The target is the SCP2 sterol-binding domain-containing protein from an Anaerolineales bacterium.

Target sequence: MAFFRTTKQLYVVVEQLFFRIMEEDARAGEAMASSRMLVHMQTTEPEGLIVINGRVQPVRFLFGVNESSPDLQVTLSGDALHQILLGELGLRQAMSLKQLQVKGPIFKMMLLLPLFQHTQRIYPTILREQGLR

Starting minibinder sequence: MSEKEFEKFLKSVKKTAKTAKEYLDVWKSAFDKGLLSDKQFIEMVEGGKELFGEKFNKALREDL

Predicted complex (target, then binder):
Amino acid sequence: MAFFRTTKQLYVVVEQLFFRIMEEDARAGEAMASSRMLVHMQTTEPEGLIVINGRVQPVRFLFGVNESSPDLQVTLSGDALHQILLGELGLRQAMSLKQLQVKGPIFKMMLLLPLFQHTQRIYPTILREQGLR
Amino acid sequence: MSEKEFEKFLKSVKKTAKTAKEYLDVWKSAFDKGLLSDKQFIEMVEGGKELFGEKFNKALREDL
């Protein structure tokens, strides 16, 4: 059974996580904003679309809304995302294992690192707040 | 790369790179060669911003 039961559950968790990260480290989104990068994260099980929009300041996070042509498109399952947010699966490791499929240059994808480096510390707290751990 | 090796590498790049483009080229080369840990990649983002400011941001946009 997939860790996230519904797309809404996935969106709430990820939204709360990213907002908490930005509150704790306002610079976490700066590389994306400076590069004006827009990313589509397409999930499976559950199906969802998470947009990380660096073409505005501050970086904007959208859920279930296809806004623009992305510079980078990544595809992963909800379980792969869960493992990445826990820090149990690295971004480069996920690509190597074909658990993360990337359309776009890998160097660009690594500009997400400042945003994702905080997740393993914060994400367990978000899960507890949402009744998932 | 080891933390001491990276510190020496970054100091050298900051001393020798005259433009944001030169910094970016060296950074991308090190990344492509697999020489940078995730932490070191992030440190090069910060280094480029510190050294070149808005010119670094522009170089990132033009290369991407």

Every structure and binding outcome here is a computed prediction, not a measurement.

## Step 1: E46L

With E46L, computed binding goes down. Glu46, on binder helix 3, has no stable contact with the target, and the leucine variant cannot be placed reliably, so contacts do not explain the loss. The starting design remains the parent sequence, the best so far and the basis for the next change.

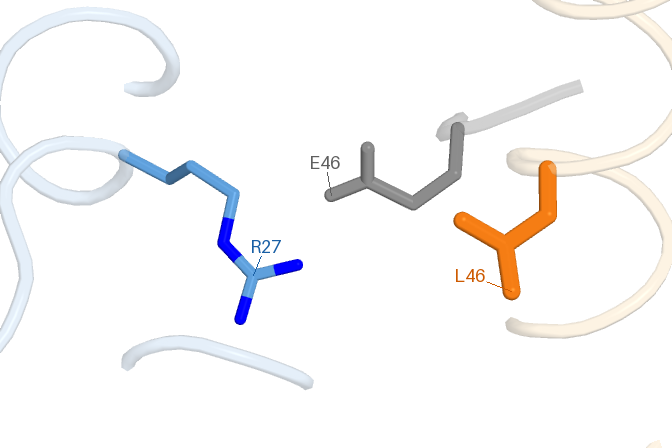
E46L beside target Arg27, with the old side chain in gray, the new one in orange and target residues in blue. Throughout, dashed lines are the polar contacts of just the one model drawn; the text goes by what most predictions agree on, which may be fewer bonds.

## Step 2: I42W

The predicted effect of I42W is negative. Binder Ile42, also on helix 3, rests against target Leu113, Pro114 and Gln117. The variant has no dependable modelled placement, but tryptophan's double ring may be too bulky for this patch. Ile42 stays.

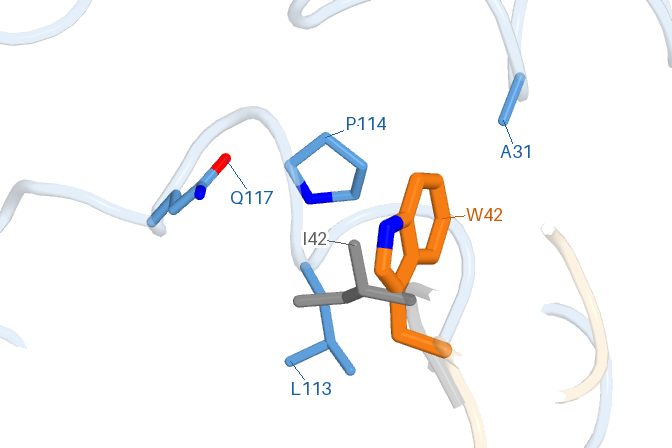
I42W with target Ala31, Leu113, Pro114 and Gln117.

## Step 3: L60E+L64Q

L60E+L64Q sends computed binding sharply down. In the parent sequence, Leu60 on helix 4 touches target Ser35, while the terminal Leu64 lies against target Lys108 and forms a backbone hydrogen bond with it. Making both leucines polar may cost hydrophobic packing, but the variant's placement is uncertain and neither change can be blamed alone. Both are dropped.

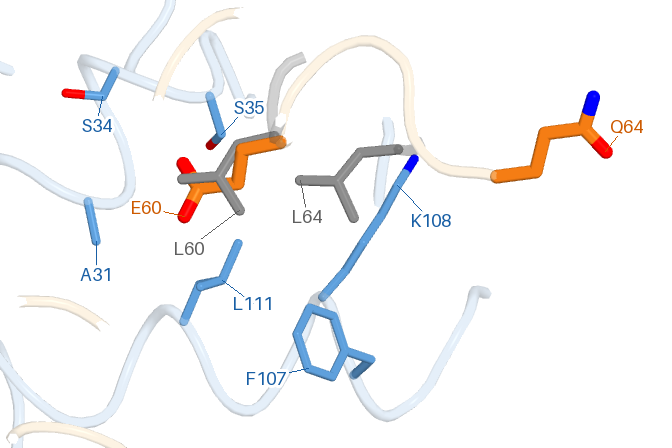
L60E+L64Q laid onto the parent's pose, near target Ser35, Phe107, Lys108 and Leu111.

## Step 4: K49S+L60F

For K49S+L60F, the predicted effect is strongly negative. Lys49 on binder helix 3 forms a salt bridge with target Glu30, which serine cannot do, and phenylalanine adds bulk where binder Leu60 meets target Ser35. Either could matter, and no trustworthy complex emerges to show the new contacts. The parent sequence stands.

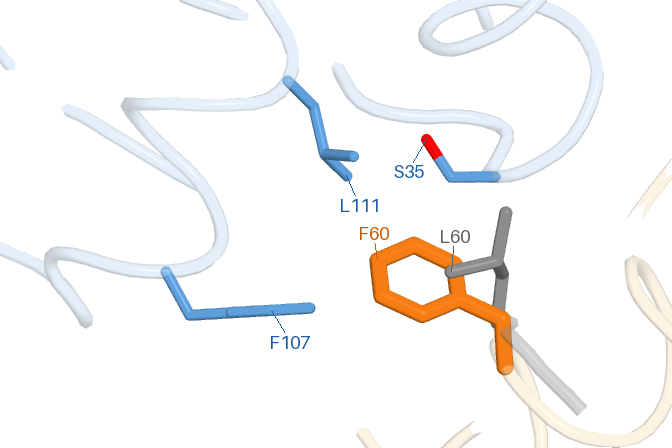
L60F overlaid on the parent's pose, with target Ser35, Phe107 and Leu111.

## Step 5: F31H

Computed binding goes far down with F31H. Phe31 on binder helix 2 sits against target Ile106, Phe107 and Met110, all hydrophobic. Histidine keeps a ring but is smaller and more polar, probably a poor match for them, although the variant cannot be positioned with confidence. Phe31 is retained.

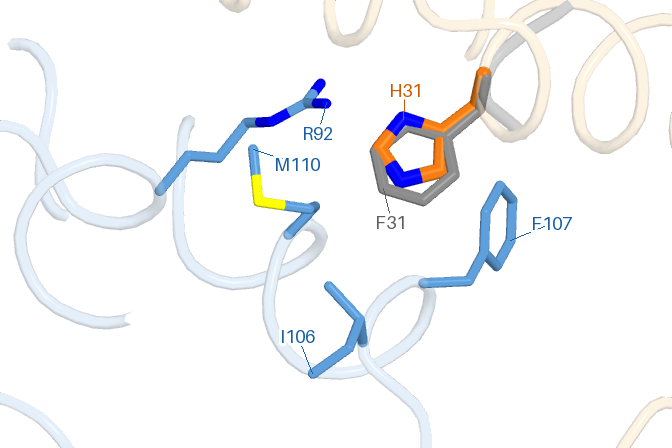
F31H superimposed on the parent's pose, with target Arg92, Ile106, Phe107 and Met110.

## Step 6: R61H+L64M

R61H+L64M leaves computed binding about the same. Arg61 on binder helix 4 hydrogen-bonds to the backbone of target Ser34 and touches Ser35 and Arg36; histidine keeps only the Arg36 contact. Binder Met64 preserves leucine's interactions with target Lys108 and also reaches Ser35 and Met37. The losses and gains may cancel, or both may be minor. Neither change is kept.

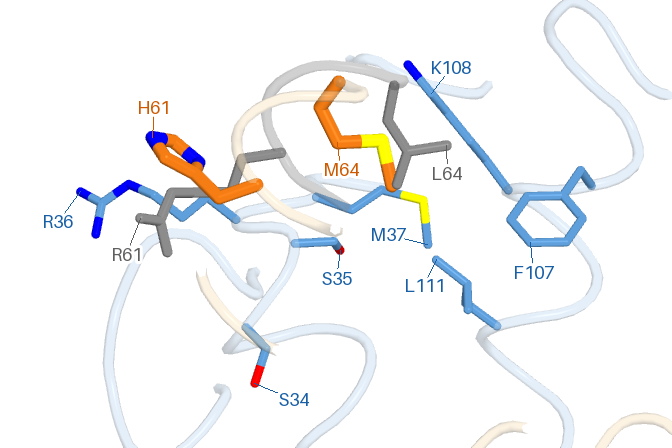
R61H+L64M with target Ser34, Ser35, Arg36, Met37 and Lys108.

## Step 7: E46Y

With E46Y, computed binding goes up. Where glutamate had no lasting partner, binder Tyr46 lies against target Arg27. Aromatic rings pair well with arginine's flat, charged group, which may explain why tyrosine helps where leucine does not. The salt bridge from binder Lys49 to target Glu30 disappears, suggesting that it is dispensable here. E46Y joins the parent sequence.

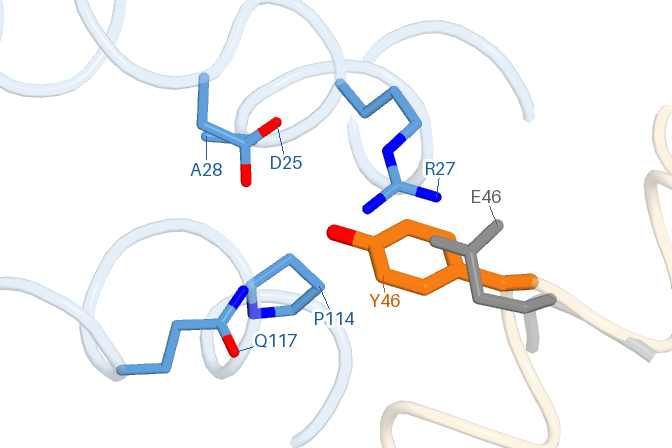
E46Y with target Asp25, Arg27, Ala28, Pro114 and Gln117.

## Step 8: L64I

The predicted effect of L64I is neutral. Isoleucine at the binder's tail keeps the contact with target Lys108 and adds one with Phe107. Chain ends are often mobile, so extra packing there may be worth little. The parent sequence keeps Leu64.

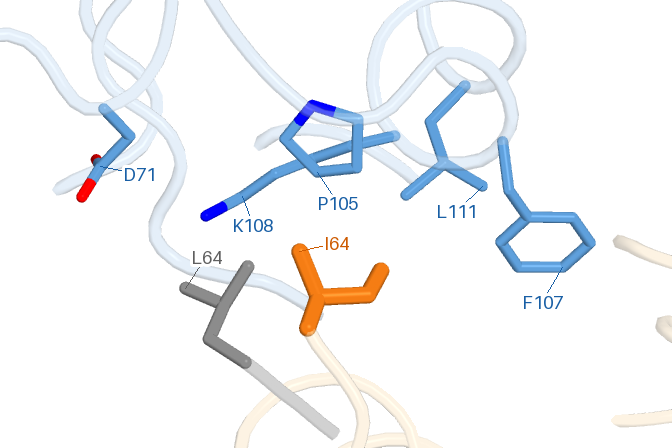
L64I with target Pro105, Phe107, Lys108 and Leu111.

## Step 9: L60T

L60T has a negative predicted effect. Binder Leu60 touches target Ser35 and, in this parent sequence, makes a backbone hydrogen bond to Lys108. Threonine only grazes target Leu111. Elsewhere, binder Leu64 picks up target Phe107, while binder Phe31 loses a contact with target Arg92. Threonine is probably too short and polar to replace leucine, which stays.

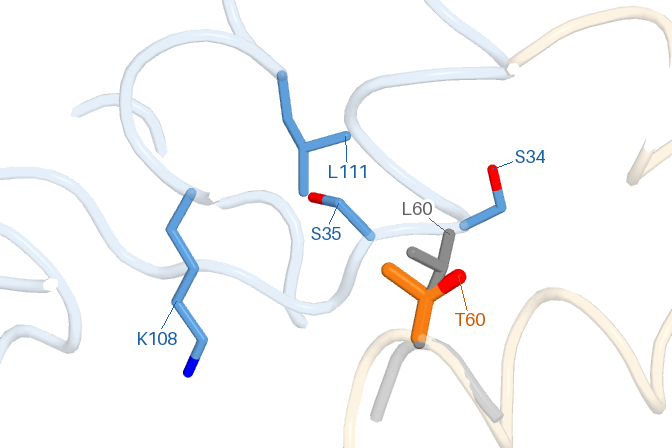
L60T with target Ser34, Ser35, Lys108 and Leu111.

## Step 10: F31G

After F31G, computed binding goes down steeply. Glycine removes the binder ring that meets target Arg92, Ile106, Phe107 and Met110, and it also tends to destabilize helices. No reliable bound arrangement is found. Together with F31H, this suggests that the site needs a large nonpolar side chain, and the change is discarded.

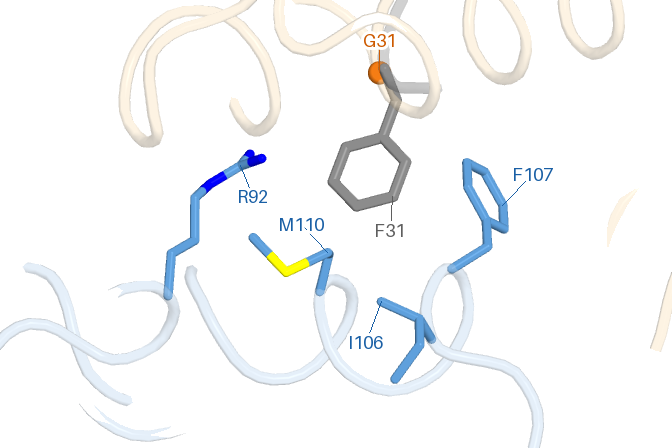
F31G with target Arg92, Ile106, Phe107 and Met110.

## Step 11: I42N

I42N has a large negative predicted effect. Binder Ile42 spans target Leu113, Pro114 and Gln117, whereas asparagine reaches only Pro114. A regained backbone hydrogen bond between binder Leu64 and target Lys108 does not compensate. Read alongside I42W, the position seems to want a hydrophobic side chain of moderate size, and isoleucine remains.

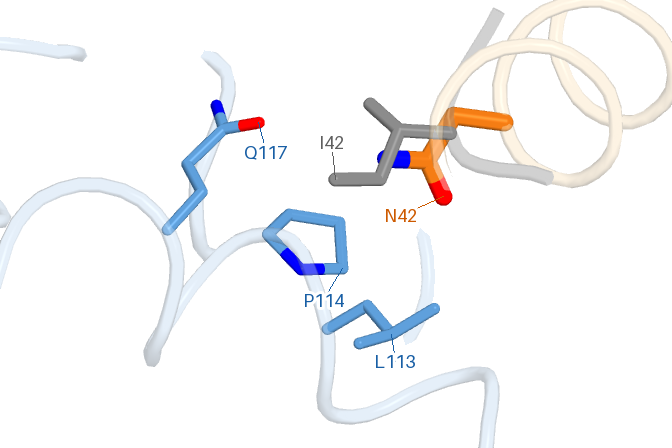
I42N with target Leu113, Pro114 and Gln117.

## Step 12: V45I+L64N

For V45I+L64N, the predicted effect is positive. Val45 on binder helix 3 only brushes target Ala31 and Leu111; isoleucine, one carbon larger, settles against both and against Pro114. Binder Asn64 gives up leucine's contact with target Lys108, while binder Asp63 gains a backbone hydrogen bond to that lysine. Better filling at position 45 is a plausible cause, though the changes are not tested separately. Both enter the parent sequence.

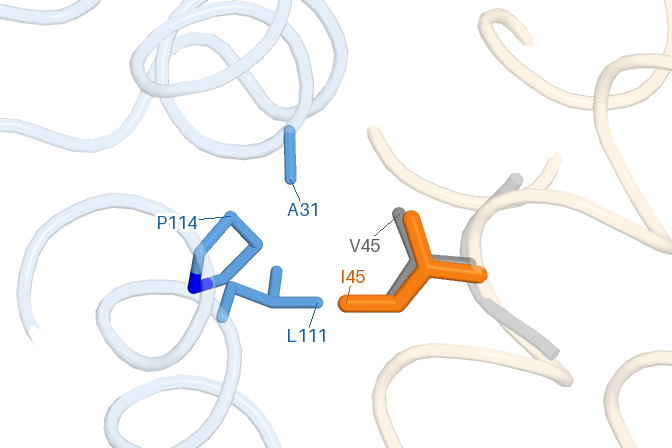
V45I with target Ala31, Leu111 and Pro114.

## Step 13: R61K

Computed binding is essentially unchanged by R61K. Binder Arg61 touches target Ser35 and Arg36, putting two positive charges close together. Lysine touches only Arg36, without that close approach of charges. Binder Glu54 gains a salt bridge to target Arg36 and binder Trp27 reaches target Leu111, but binder Ile45 and Leu60 lose target Ala31 and Ser35, respectively. The trade appears even, and Arg61 stays.

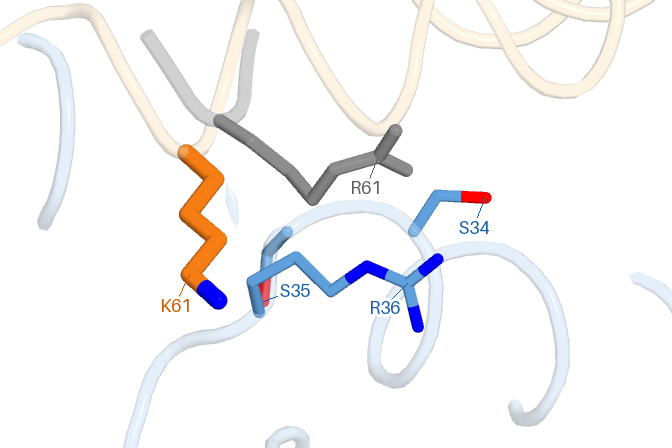
R61K with target Ser34, Ser35 and Arg36.

## Step 14: G47A+N57D

G47A+N57D takes computed binding up. Position 47 on binder helix 3 makes no persistent target contact before or after, and Asp57 on binder helix 4 touches and hydrogen-bonds to target Ser34 just as asparagine does. The contacts therefore do not explain the gain. Alanine may steady the helix, or aspartate's charge may suit the nearby target Arg36. Both changes are carried forward.

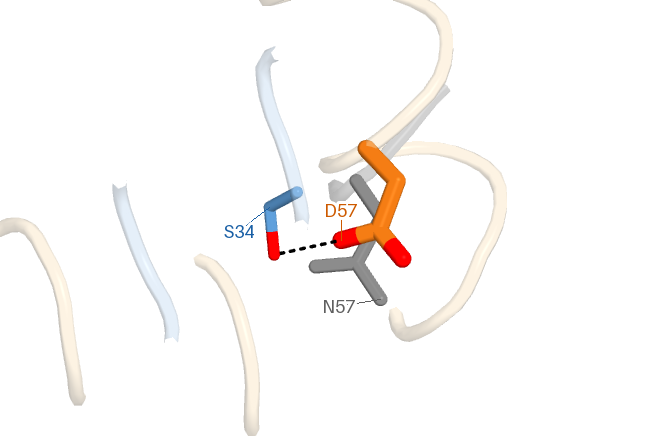
N57D with target Ser34.

## Step 15: L36V+R61K

The predicted effect of L36V+R61K is negative. Val36, in a binder loop, keeps leucine's backbone hydrogen bond to target Arg92, and binder Lys61 again holds target Arg36 but not Ser35.

Other contacts shift. Binder Tyr46 gains target Pro114 and a hydrogen bond to Gln117, and binder Leu60 gains target Leu111. Meanwhile, binder Trp27, Phe31 and Ile42 lose target Phe107, Arg92 and Pro114, respectively. R61K alone is neutral, which casts suspicion on L36V, although that test uses an earlier parent sequence. Neither change is adopted.

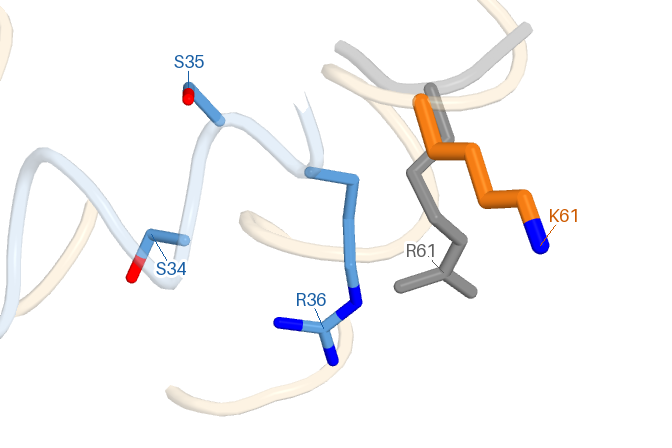
R61K beside target Ser34, Ser35 and Arg36.

## Step 16: K28M+D57T

With K28M+D57T, computed binding goes down. Met28 on binder helix 2 rests on target Phe107 as lysine does. Binder Thr57 touches target Ser34 and Arg36 but lacks aspartate's hydrogen bond to Ser34.

Binder Tyr46 again gains target Pro114 and Gln117, and binder Asn64 hydrogen-bonds to target Lys108. However, binder Phe31, Ile45 and Leu60 lose target Arg92, Ala31 and Ser35, respectively. The missing Ser34 bond may contribute, but neither change is isolated, and both are dropped.

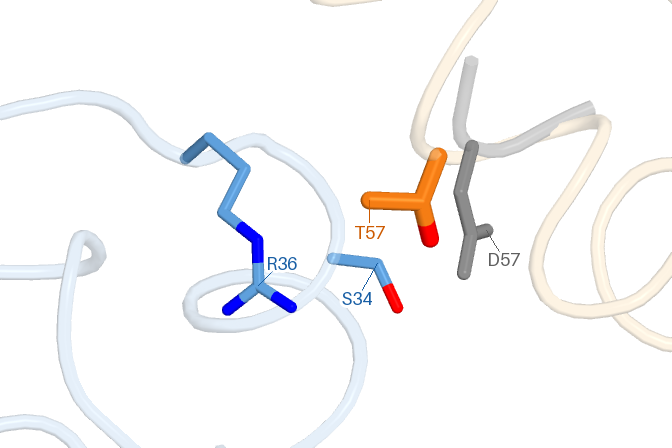
D57T with target Ser34 and Arg36.

## The resulting design

The best design comes from step 14 and carries V45I+E46Y+G47A+N57D+L64N. Its computed binding is far above that of the start, and its interface is modelled with confidence.

Final sequence: MSEKEFEKFLKSVKKTAKTAKEYLDVWKSAFDKGLLSDKQFIEMIYAGKELFGEKFDKALREDN

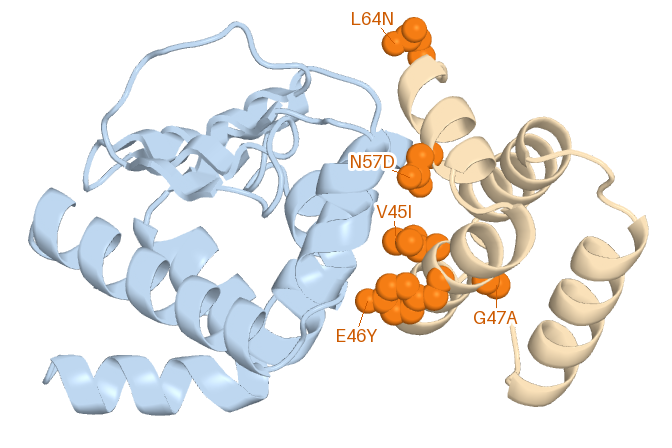
The whole final complex, with the target in pale blue, the binder in pale orange and side chains that differ from the start as orange spheres.

## What this target wants

The predictions favor a hydrophobic binder face over target Ile106, Phe107, Met110, Leu111, Leu113 and Pro114. On the binder, that means a nonpolar ring at Phe31 and medium-sized branched side chains at Ile42 and probably Ile45. Binder Leu24, Trp27, Lys28 and Phe41 also cover this patch, though none is tested alone.

Around that core, the predictions favor binder Tyr46 against target Arg27 and binder Leu60 beside target Ser35. Binder Asp57, hydrogen-bonded to target Ser34, is favored jointly with the helix-friendly Ala47. In the final model, target Arg92 also forms a salt bridge with binder Asp38 and a backbone hydrogen bond with binder Leu36, while target Lys108 has backbone hydrogen bonds with binder Leu60 and Asp63. Binder positions 61 and 64 appear more tolerant.

The predictions disfavor histidine or glycine at binder position 31, a very bulky or polar residue at 42, leucine at 46 and threonine at 60. Glutamate and phenylalanine at 60 are suspect too, though each is tried only alongside another change.